Side-chain replacements in a minibinder against a putative pterin-4-alpha-carbinolamine dehydratase

The target was a putative pterin-4-alpha-carbinolamine dehydratase: MKLTEQQIENALKELKGWEFGDDAIHTSFEFNNFKEAFSVMTRIAFEAEAQQHHPEWTNVYNELSITLSTHDAGGVTEKDIEMAKTIEDIIDAD

The starting minibinder was: SEERAALEKAEYKLKRKVAIYKYWIEKYLARGKGDSERGRYFKAEYEEAKNKLAAVQALLALQ

Folding the sequences together gives this model.
């Protein structure tokens, strides 16, 4: 179910690198080089498939921007929050 | 040094914030919402992050 703005802000207190706007949450990462960015994207892709929830993202060289929303809910759901937590866990493990 | 490592970590976090707030500023402007409550929030956070980043980068340059 679509989360309220307050529910999203509460969830993001534990996800310091994500911001809510326009019914989505967004983040950006900068890596040392393309190989590191692509490696992280590969790990995220496997998790996205496992969760059956896929990000909207853009990679330019060492930069990766990620936007998460649930299209059939018209906004942010717990699936987006779970995927964001998974992404941060992947980044923190590196 | 420990001081340099702490500054580099702060620089990374601030660069991330600058990129994120710039994204939302551009999205809100594109929808005519730049002067909305959320649009103004992103502008303020962006300027604050940019100022802090400049200060951290100045300190790193002294290392």
């Amino acid at each position: 179910m679509k989360l309220t703005e307050q529910q999203i802000e509460n969830a993001l207190k534990e996800l310091k690198g994500w911001e809510f706007g326009d019914d989505a949450i967004h983040t950006s990462f900068e890596f040392n080089n393309f190989k590191e960015a692509f490696s992280v994207m590969t790990r995220i892709a496997f998790e996205a498939e496992a969760q059956q929830h896929h990000p909207e993202w853009t990679n330019v060289y060492n930069e990766l921007s990620i936007t998460l929303s649930t299209h059939d809910a018209g906004g942010v759901t717990e699936k987006d929050i779970e995927m964001a937590k998974t992404i941060e866990d992947i980044i923190d493990a590196d | 040094s420990e001081e340099r490592a702490a500054l580099e970590k702060a620089e990374y976090k601030l660069k991330r914030k600058v990129a994120i707030y710039k994204y939302w500023i551009e999205k809100y402007l594109a929808r005519g919402k730049g002067d909305s409550e959320r649009g103004r929030y992103f502008k303020a956070e962006y300027e604050e992050a940019k100022n802090k980043l400049a200060a951290v980068q100045a300190l790193l340059a002294l290392q």

All structures and outcomes below were computed, and none was confirmed by experiment.

The first mutant made two replacements in the starting template, R16Q/R38W. Binder R16, on helix 1, had formed a salt bridge with target E88, lain against F29, and hydrogen-bonded to T27 and the backbones of G17 and S28. Binder R38, on helix 2, had hydrogen-bonded to the target's F20 backbone. With R16Q/R38W, the modelled complex seemed far more loosely bound, and no reliable pose emerged. Losing two charged hydrogen-bond donors probably mattered, though their shares could not be separated.

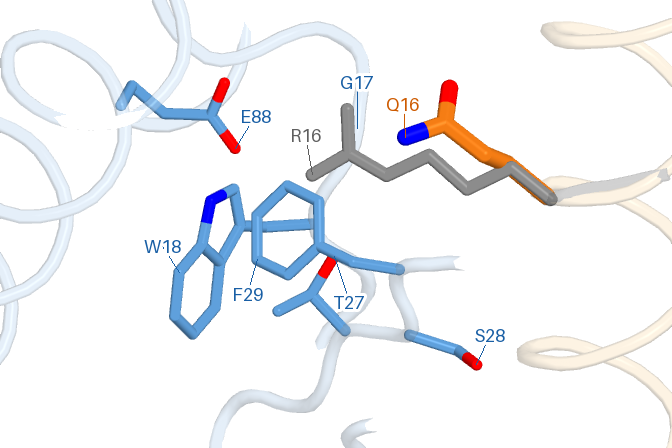
Binder R16Q near target G17, T27, S28, F29 and E88, with the old side chain gray, the new one orange and target residues blue. Only one of the repeated predictions is pictured each time, with dashes for its possible hydrogen bonds; the discussion ignores those that don't recur across predictions.

In I20R/R31Q, both on helix 1, the isoleucine had rested against target G17, E19, H26 and T27, and the arginine had paired with target D22. This mutant was predicted to bind less avidly than the template. The binder shifted, placing R20 against target G17, T27, F29 and E88, originally the partners of its R16, while Q31 only grazed target E19. Either the shift or the lost salt bridge may have been responsible.

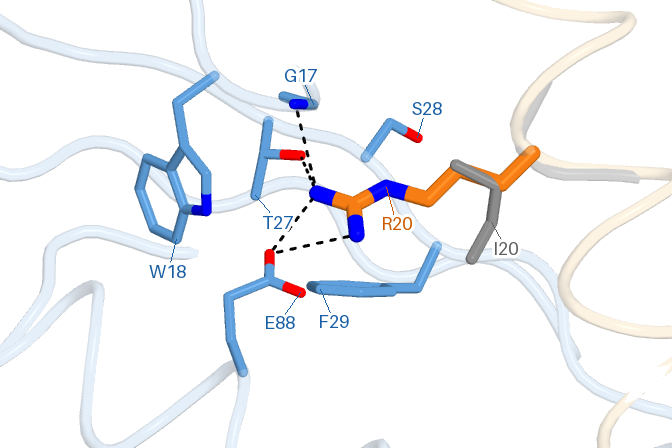
Binder I20R near target G17, T27, F29 and E88.

I20R/Y41M combined the same isoleucine replacement with one on helix 2, where Y41 had brushed target E19. Little effect on affinity was expected, and the template was kept. In an altered pose, R20 again reached target E88 and its neighbors, now including the S28 backbone, and M41 lay against target K16. These contacts may have offset whatever the move cost.

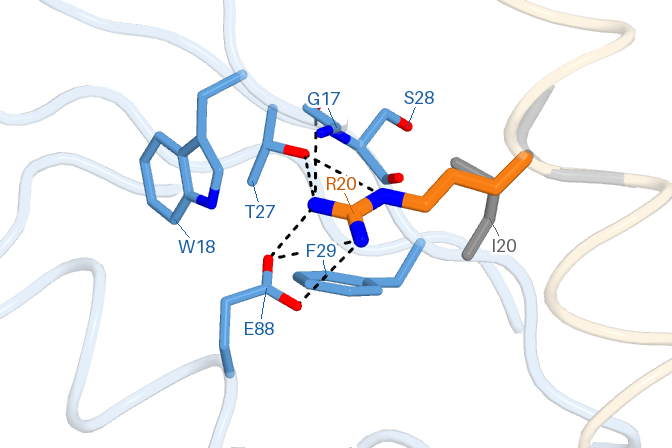
Binder I20R near target G17, T27, S28, F29 and E88.

Y23P/Y41Q changed the peripheral Y41 along with Y23 on helix 1, which had leaned on target H26 and hydrogen-bonded to T67. Recognition of the target was predicted to deteriorate sharply, and the binder could not be placed with confidence. Proline lacks both an aromatic ring and a backbone NH, so it may have disturbed contact and helix together.

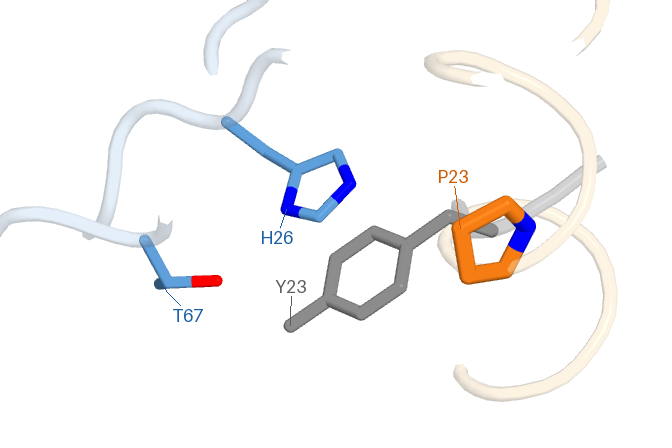
Binder Y23P beside target H26 and T67.

R16S alone replaced the arginine that had linked target G17, T27, S28, F29 and E88. The prediction flagged a possible large loss of affinity, with no dependable pose. Serine was presumably too short to span that network, and it offered the glutamate no charge.

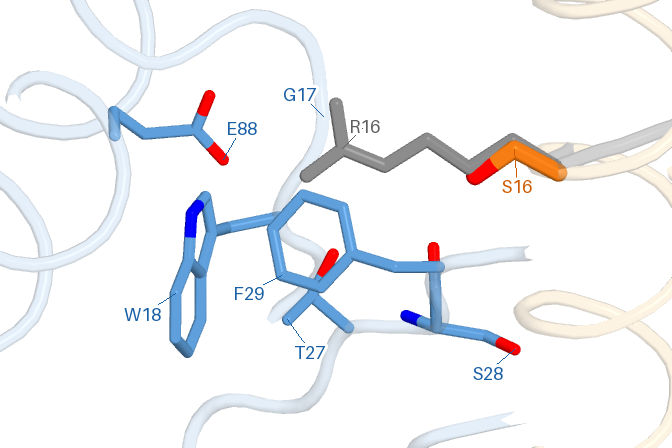
Binder R16S near target G17, T27, S28, F29 and E88.

Next, Y23Q exchanged the tyrosine facing target H26 and T67 for glutamine. The computed complex seemed much more loosely bound, and its geometry was uncertain. Because glutamine suits helices and can form hydrogen bonds, the missing ring was the likeliest cause.

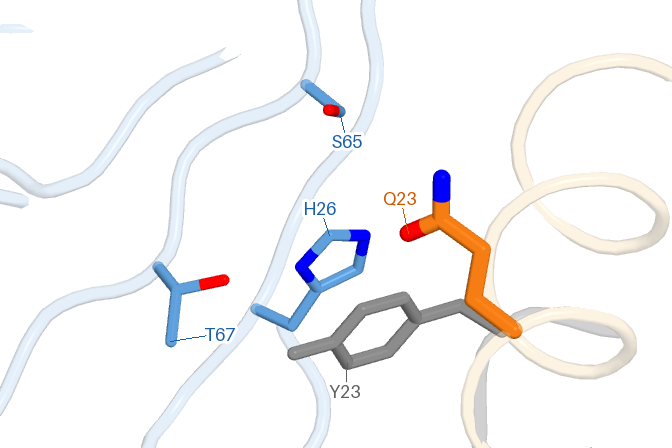
Binder Y23Q beside target H26, S65 and T67.

R38P replaced the arginine that had bonded to the target's F20 backbone. This mutant was expected to bind far less avidly than the template, and it found no settled position. Proline could not donate that hydrogen bond and may also have distorted helix 2.

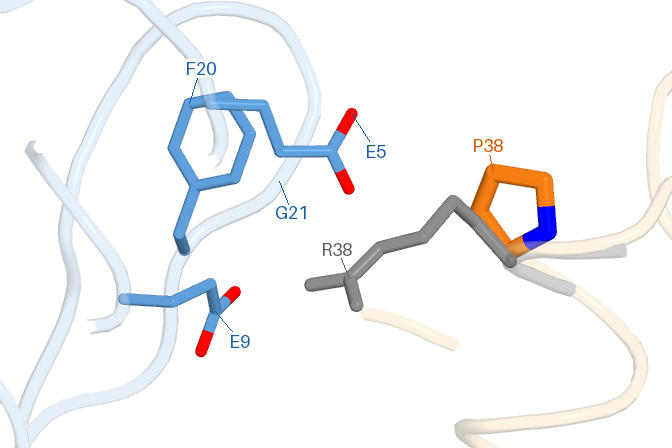
Binder R38P near target E5, E9, F20 and G21.

Y12F removed the hydroxyl from a helix 1 tyrosine that had skimmed target F29 and E30. The predicted effect on affinity was beneficial, and this mutant became the template. F12 touched the same residues just as lightly, so the contacts did not explain the gain.

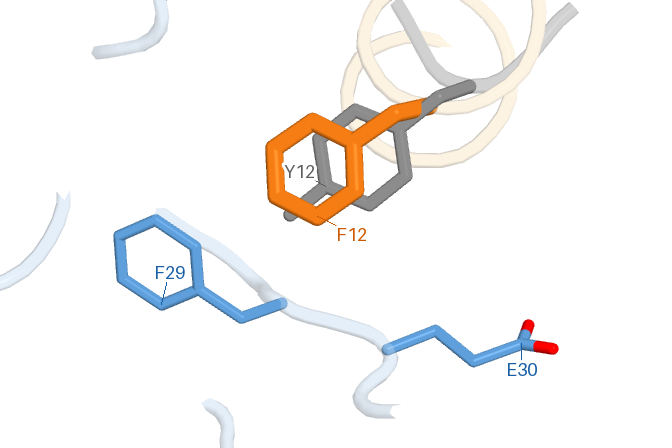
Binder Y12F beside target F29 and E30.

F12M/F42R replaced that phenylalanine and another on helix 2, which had rested on target E19. Recognition was expected to deteriorate greatly, and no trustworthy pose was found. Two flexible chains may have packed less well than two rings, even with an acidic target residue near the new arginine, but neither replacement was tested alone.

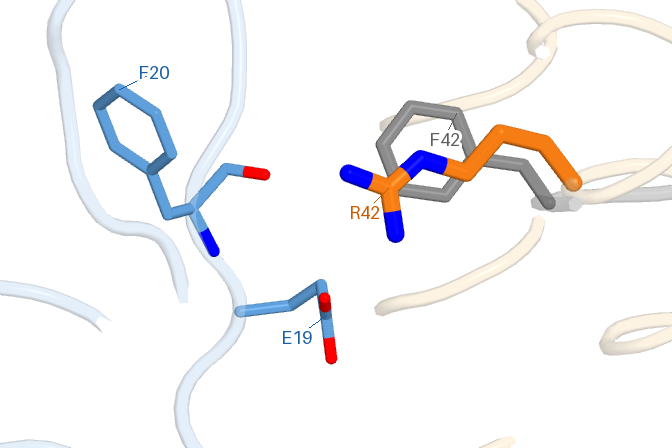
Binder F42R beside target E19 and F20.

F12Y/Y23F restored the tyrosine near target F29 and E30 and removed the hydroxyl that had bonded to target T67. The prediction flagged a possible affinity gain, and the mutant became the template. F23 still lay against target H26. The T67 bond disappeared, as did salt bridges from binder K15 to target E30 and binder R38 to target E19, and the contact of binder F42 with target E19. Since this sequence differed from the start only by Y23F, that replacement accounted for its advantage over the start. The ring apparently sufficed, although the contacts did not reveal why phenylalanine was preferred.

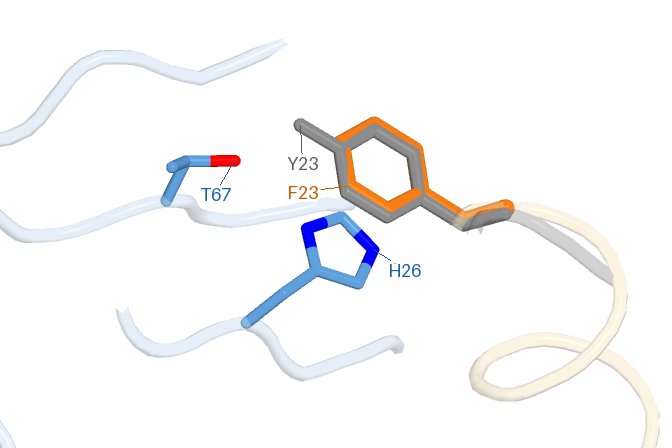
Binder Y23F beside target H26 and T67.

In Y21Q/R38P, the helix 1 tyrosine had touched and hydrogen-bonded to target E19, while the arginine in this template had engaged target E5 and the F20 backbone. With both replaced, the modelled complex seemed far more loosely bound and had no clear arrangement. R38P had been damaging by itself, so the result said little about Y21Q.

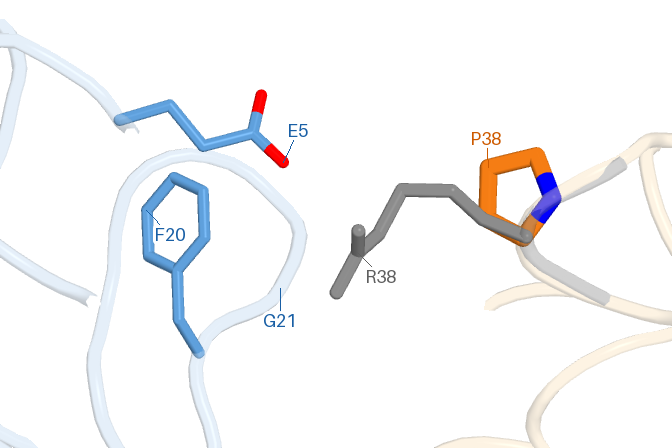
Binder R38P near target E5, F20 and G21.

R16Y/Y41H changed the arginine paired with target E88 and the tyrosine at the fringe of target E19. The mutant was predicted to bind much less avidly than the template, and its placement was unresolved. Tyrosine supplied bulk at position 16, but probably could not reproduce arginine's charge and multiple hydrogen bonds.

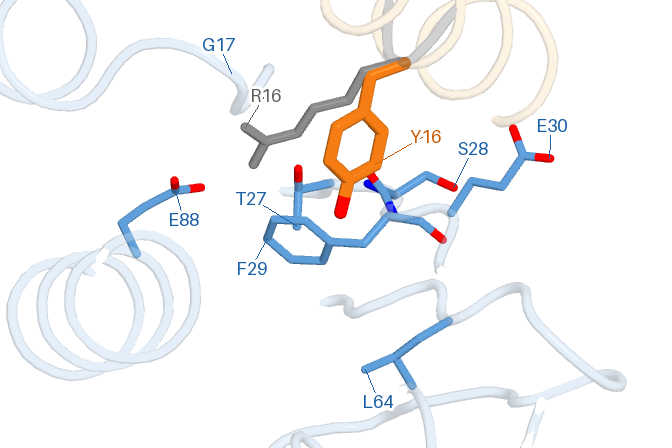
Binder R16Y near target G17, T27, S28, F29 and E88.

F23R put arginine in place of the ring lying on target H26. The computed effect on affinity was strongly detrimental, leaving no credible pose. Like glutamine earlier, a flexible polar chain seemed a poor substitute for an aromatic face against histidine.

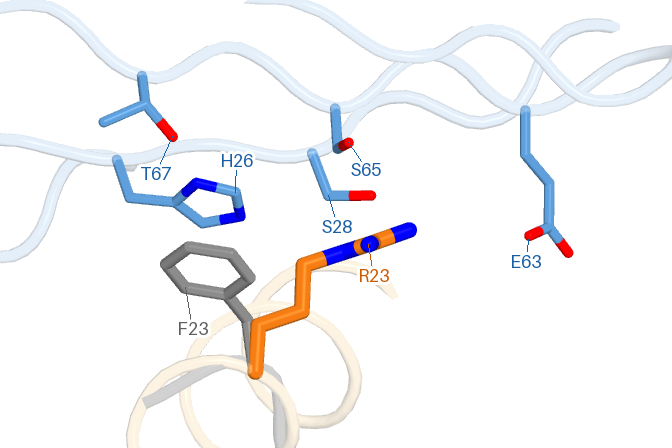
Binder F23R near target H26, S28, E63, S65 and T67.

K15A/F23L replaced the same ring together with a helix 1 lysine that had only just reached target E30. Recognition was predicted to deteriorate severely, with no convincing binding mode. This suggested that hydrophobicity alone was insufficient at position 23, although K15A may have contributed.

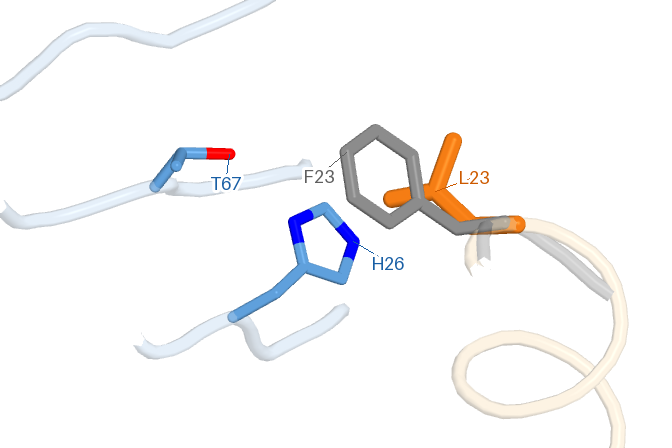
Binder F23L beside target H26 and T67.

In I20R/R38D, the isoleucine had contacted target E19, H26, T27 and S28, and the arginine target E5 and F20. The prediction flagged a possible large affinity loss, and the binder could not be reliably positioned. Aspartate may have been repelled by nearby target glutamates, though the contribution of I20R remained unknown.

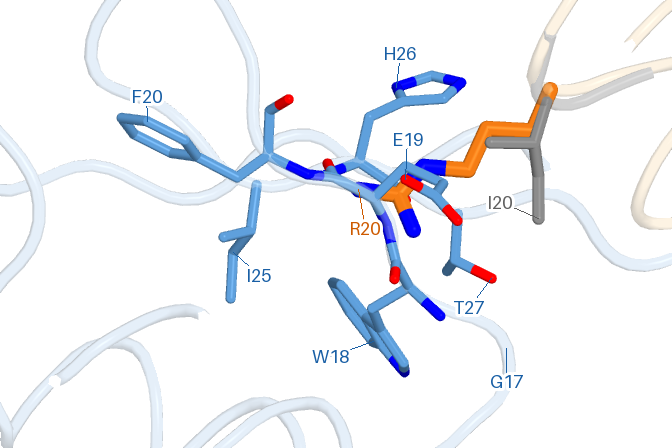
Binder I20R near target G17, E19, H26 and T27.

Y12R/Y41E put charges in place of two tyrosines, the first lightly touching target F29 and E30, the second target E19. With these replacements, the modelled complex seemed more tightly bound, and both were carried into the template. Neither new residue held a steady target contact, but salt bridges appeared from binder K33, in the loop, to target D22 and from binder R38 to target E19. The benefit may therefore have been indirect, and it could not be assigned to either replacement.

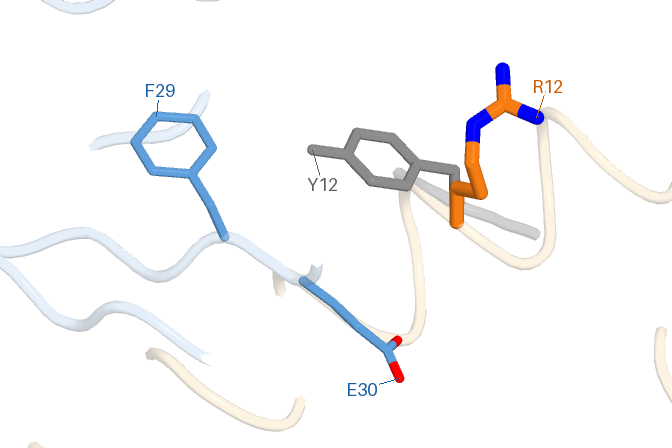
Binder Y12R beside target F29 and E30.

R16S was then made in this template, where the arginine still joined target G17, T27, S28, F29 and E88. The mutant was expected to bind far less avidly, and no well-defined pose emerged. The binder's R12, one helical turn away, apparently could not compensate.

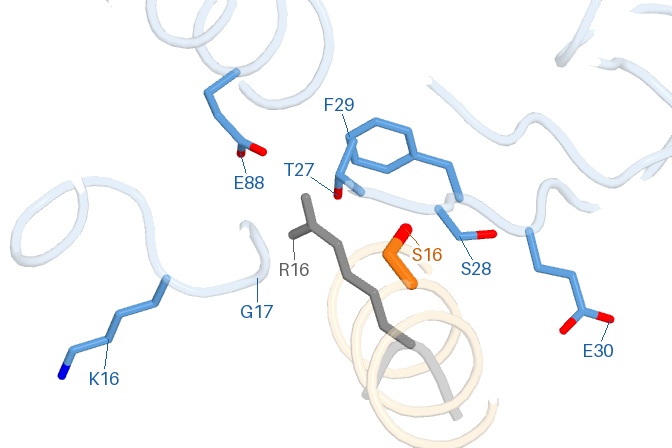
Binder R16S near target G17, T27, S28, F29 and E88.

Y28H/R31V altered the end of helix 1. Y28 had covered target G21 and D22 and bonded to the D22 backbone, while R31 had formed a salt bridge with that aspartate. The predicted effect on affinity was strongly detrimental. H28 still touched and hydrogen-bonded to target D22, but V31 made no lasting contact and binder K33 lost its salt bridge too. Histidine probably could not make up for both charge pairs.

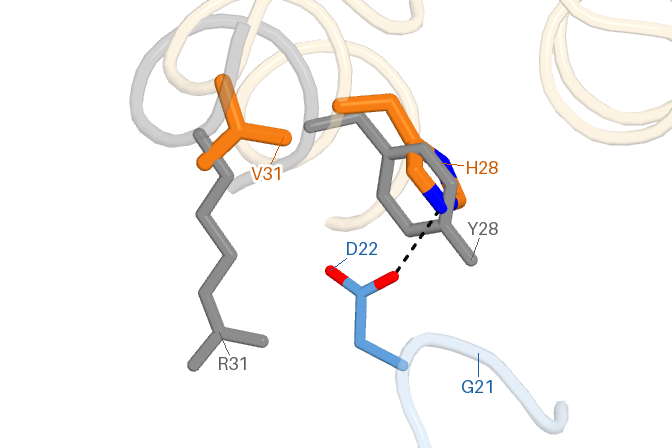
Binder Y28H/R31V beside target G21 and D22.

The best design overall carried Y12R/Y23F/Y41E and was predicted to bind far better than the start, with a confidently modelled interface. Its sequence was: SEERAALEKAERKLKRKVAIYKFWIEKYLARGKGDSERGREFKAEYEEAKNKLAAVQALLALQ

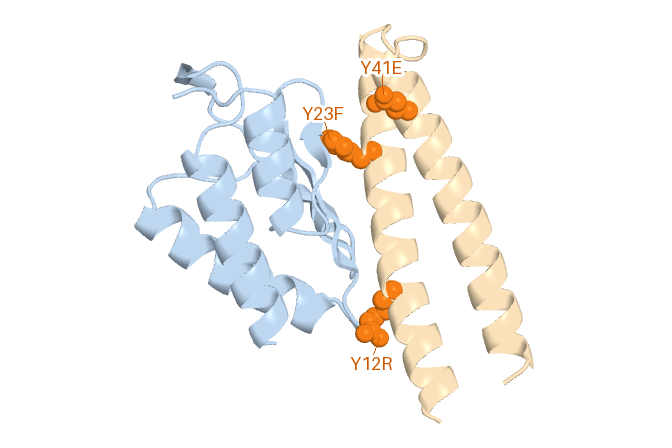
The whole final complex, with the target pale blue, the binder pale orange and side chains that differ from the start as orange spheres.

The predictions favored a helix laid across the target's strands, with arginine at binder position 16 to meet target E88 and nearby backbone groups, and an aromatic ring at 23, preferably phenylalanine, against target H26. Binder I20, Y21 and W24 covered the surface around target E19, although the first two were never replaced alone and W24 was never varied. Binder Y28 and R31 were favored as a pair at target D22, joined there by binder K33, and arginine was favored at 38 beside target E19 and F20. Peripheral positions 12 and 41 accepted arginine and glutamate together. The predictions argued against giving up R16, putting nonaromatic residues at 23 or proline at 38, and stripping the positive charges from around target D22.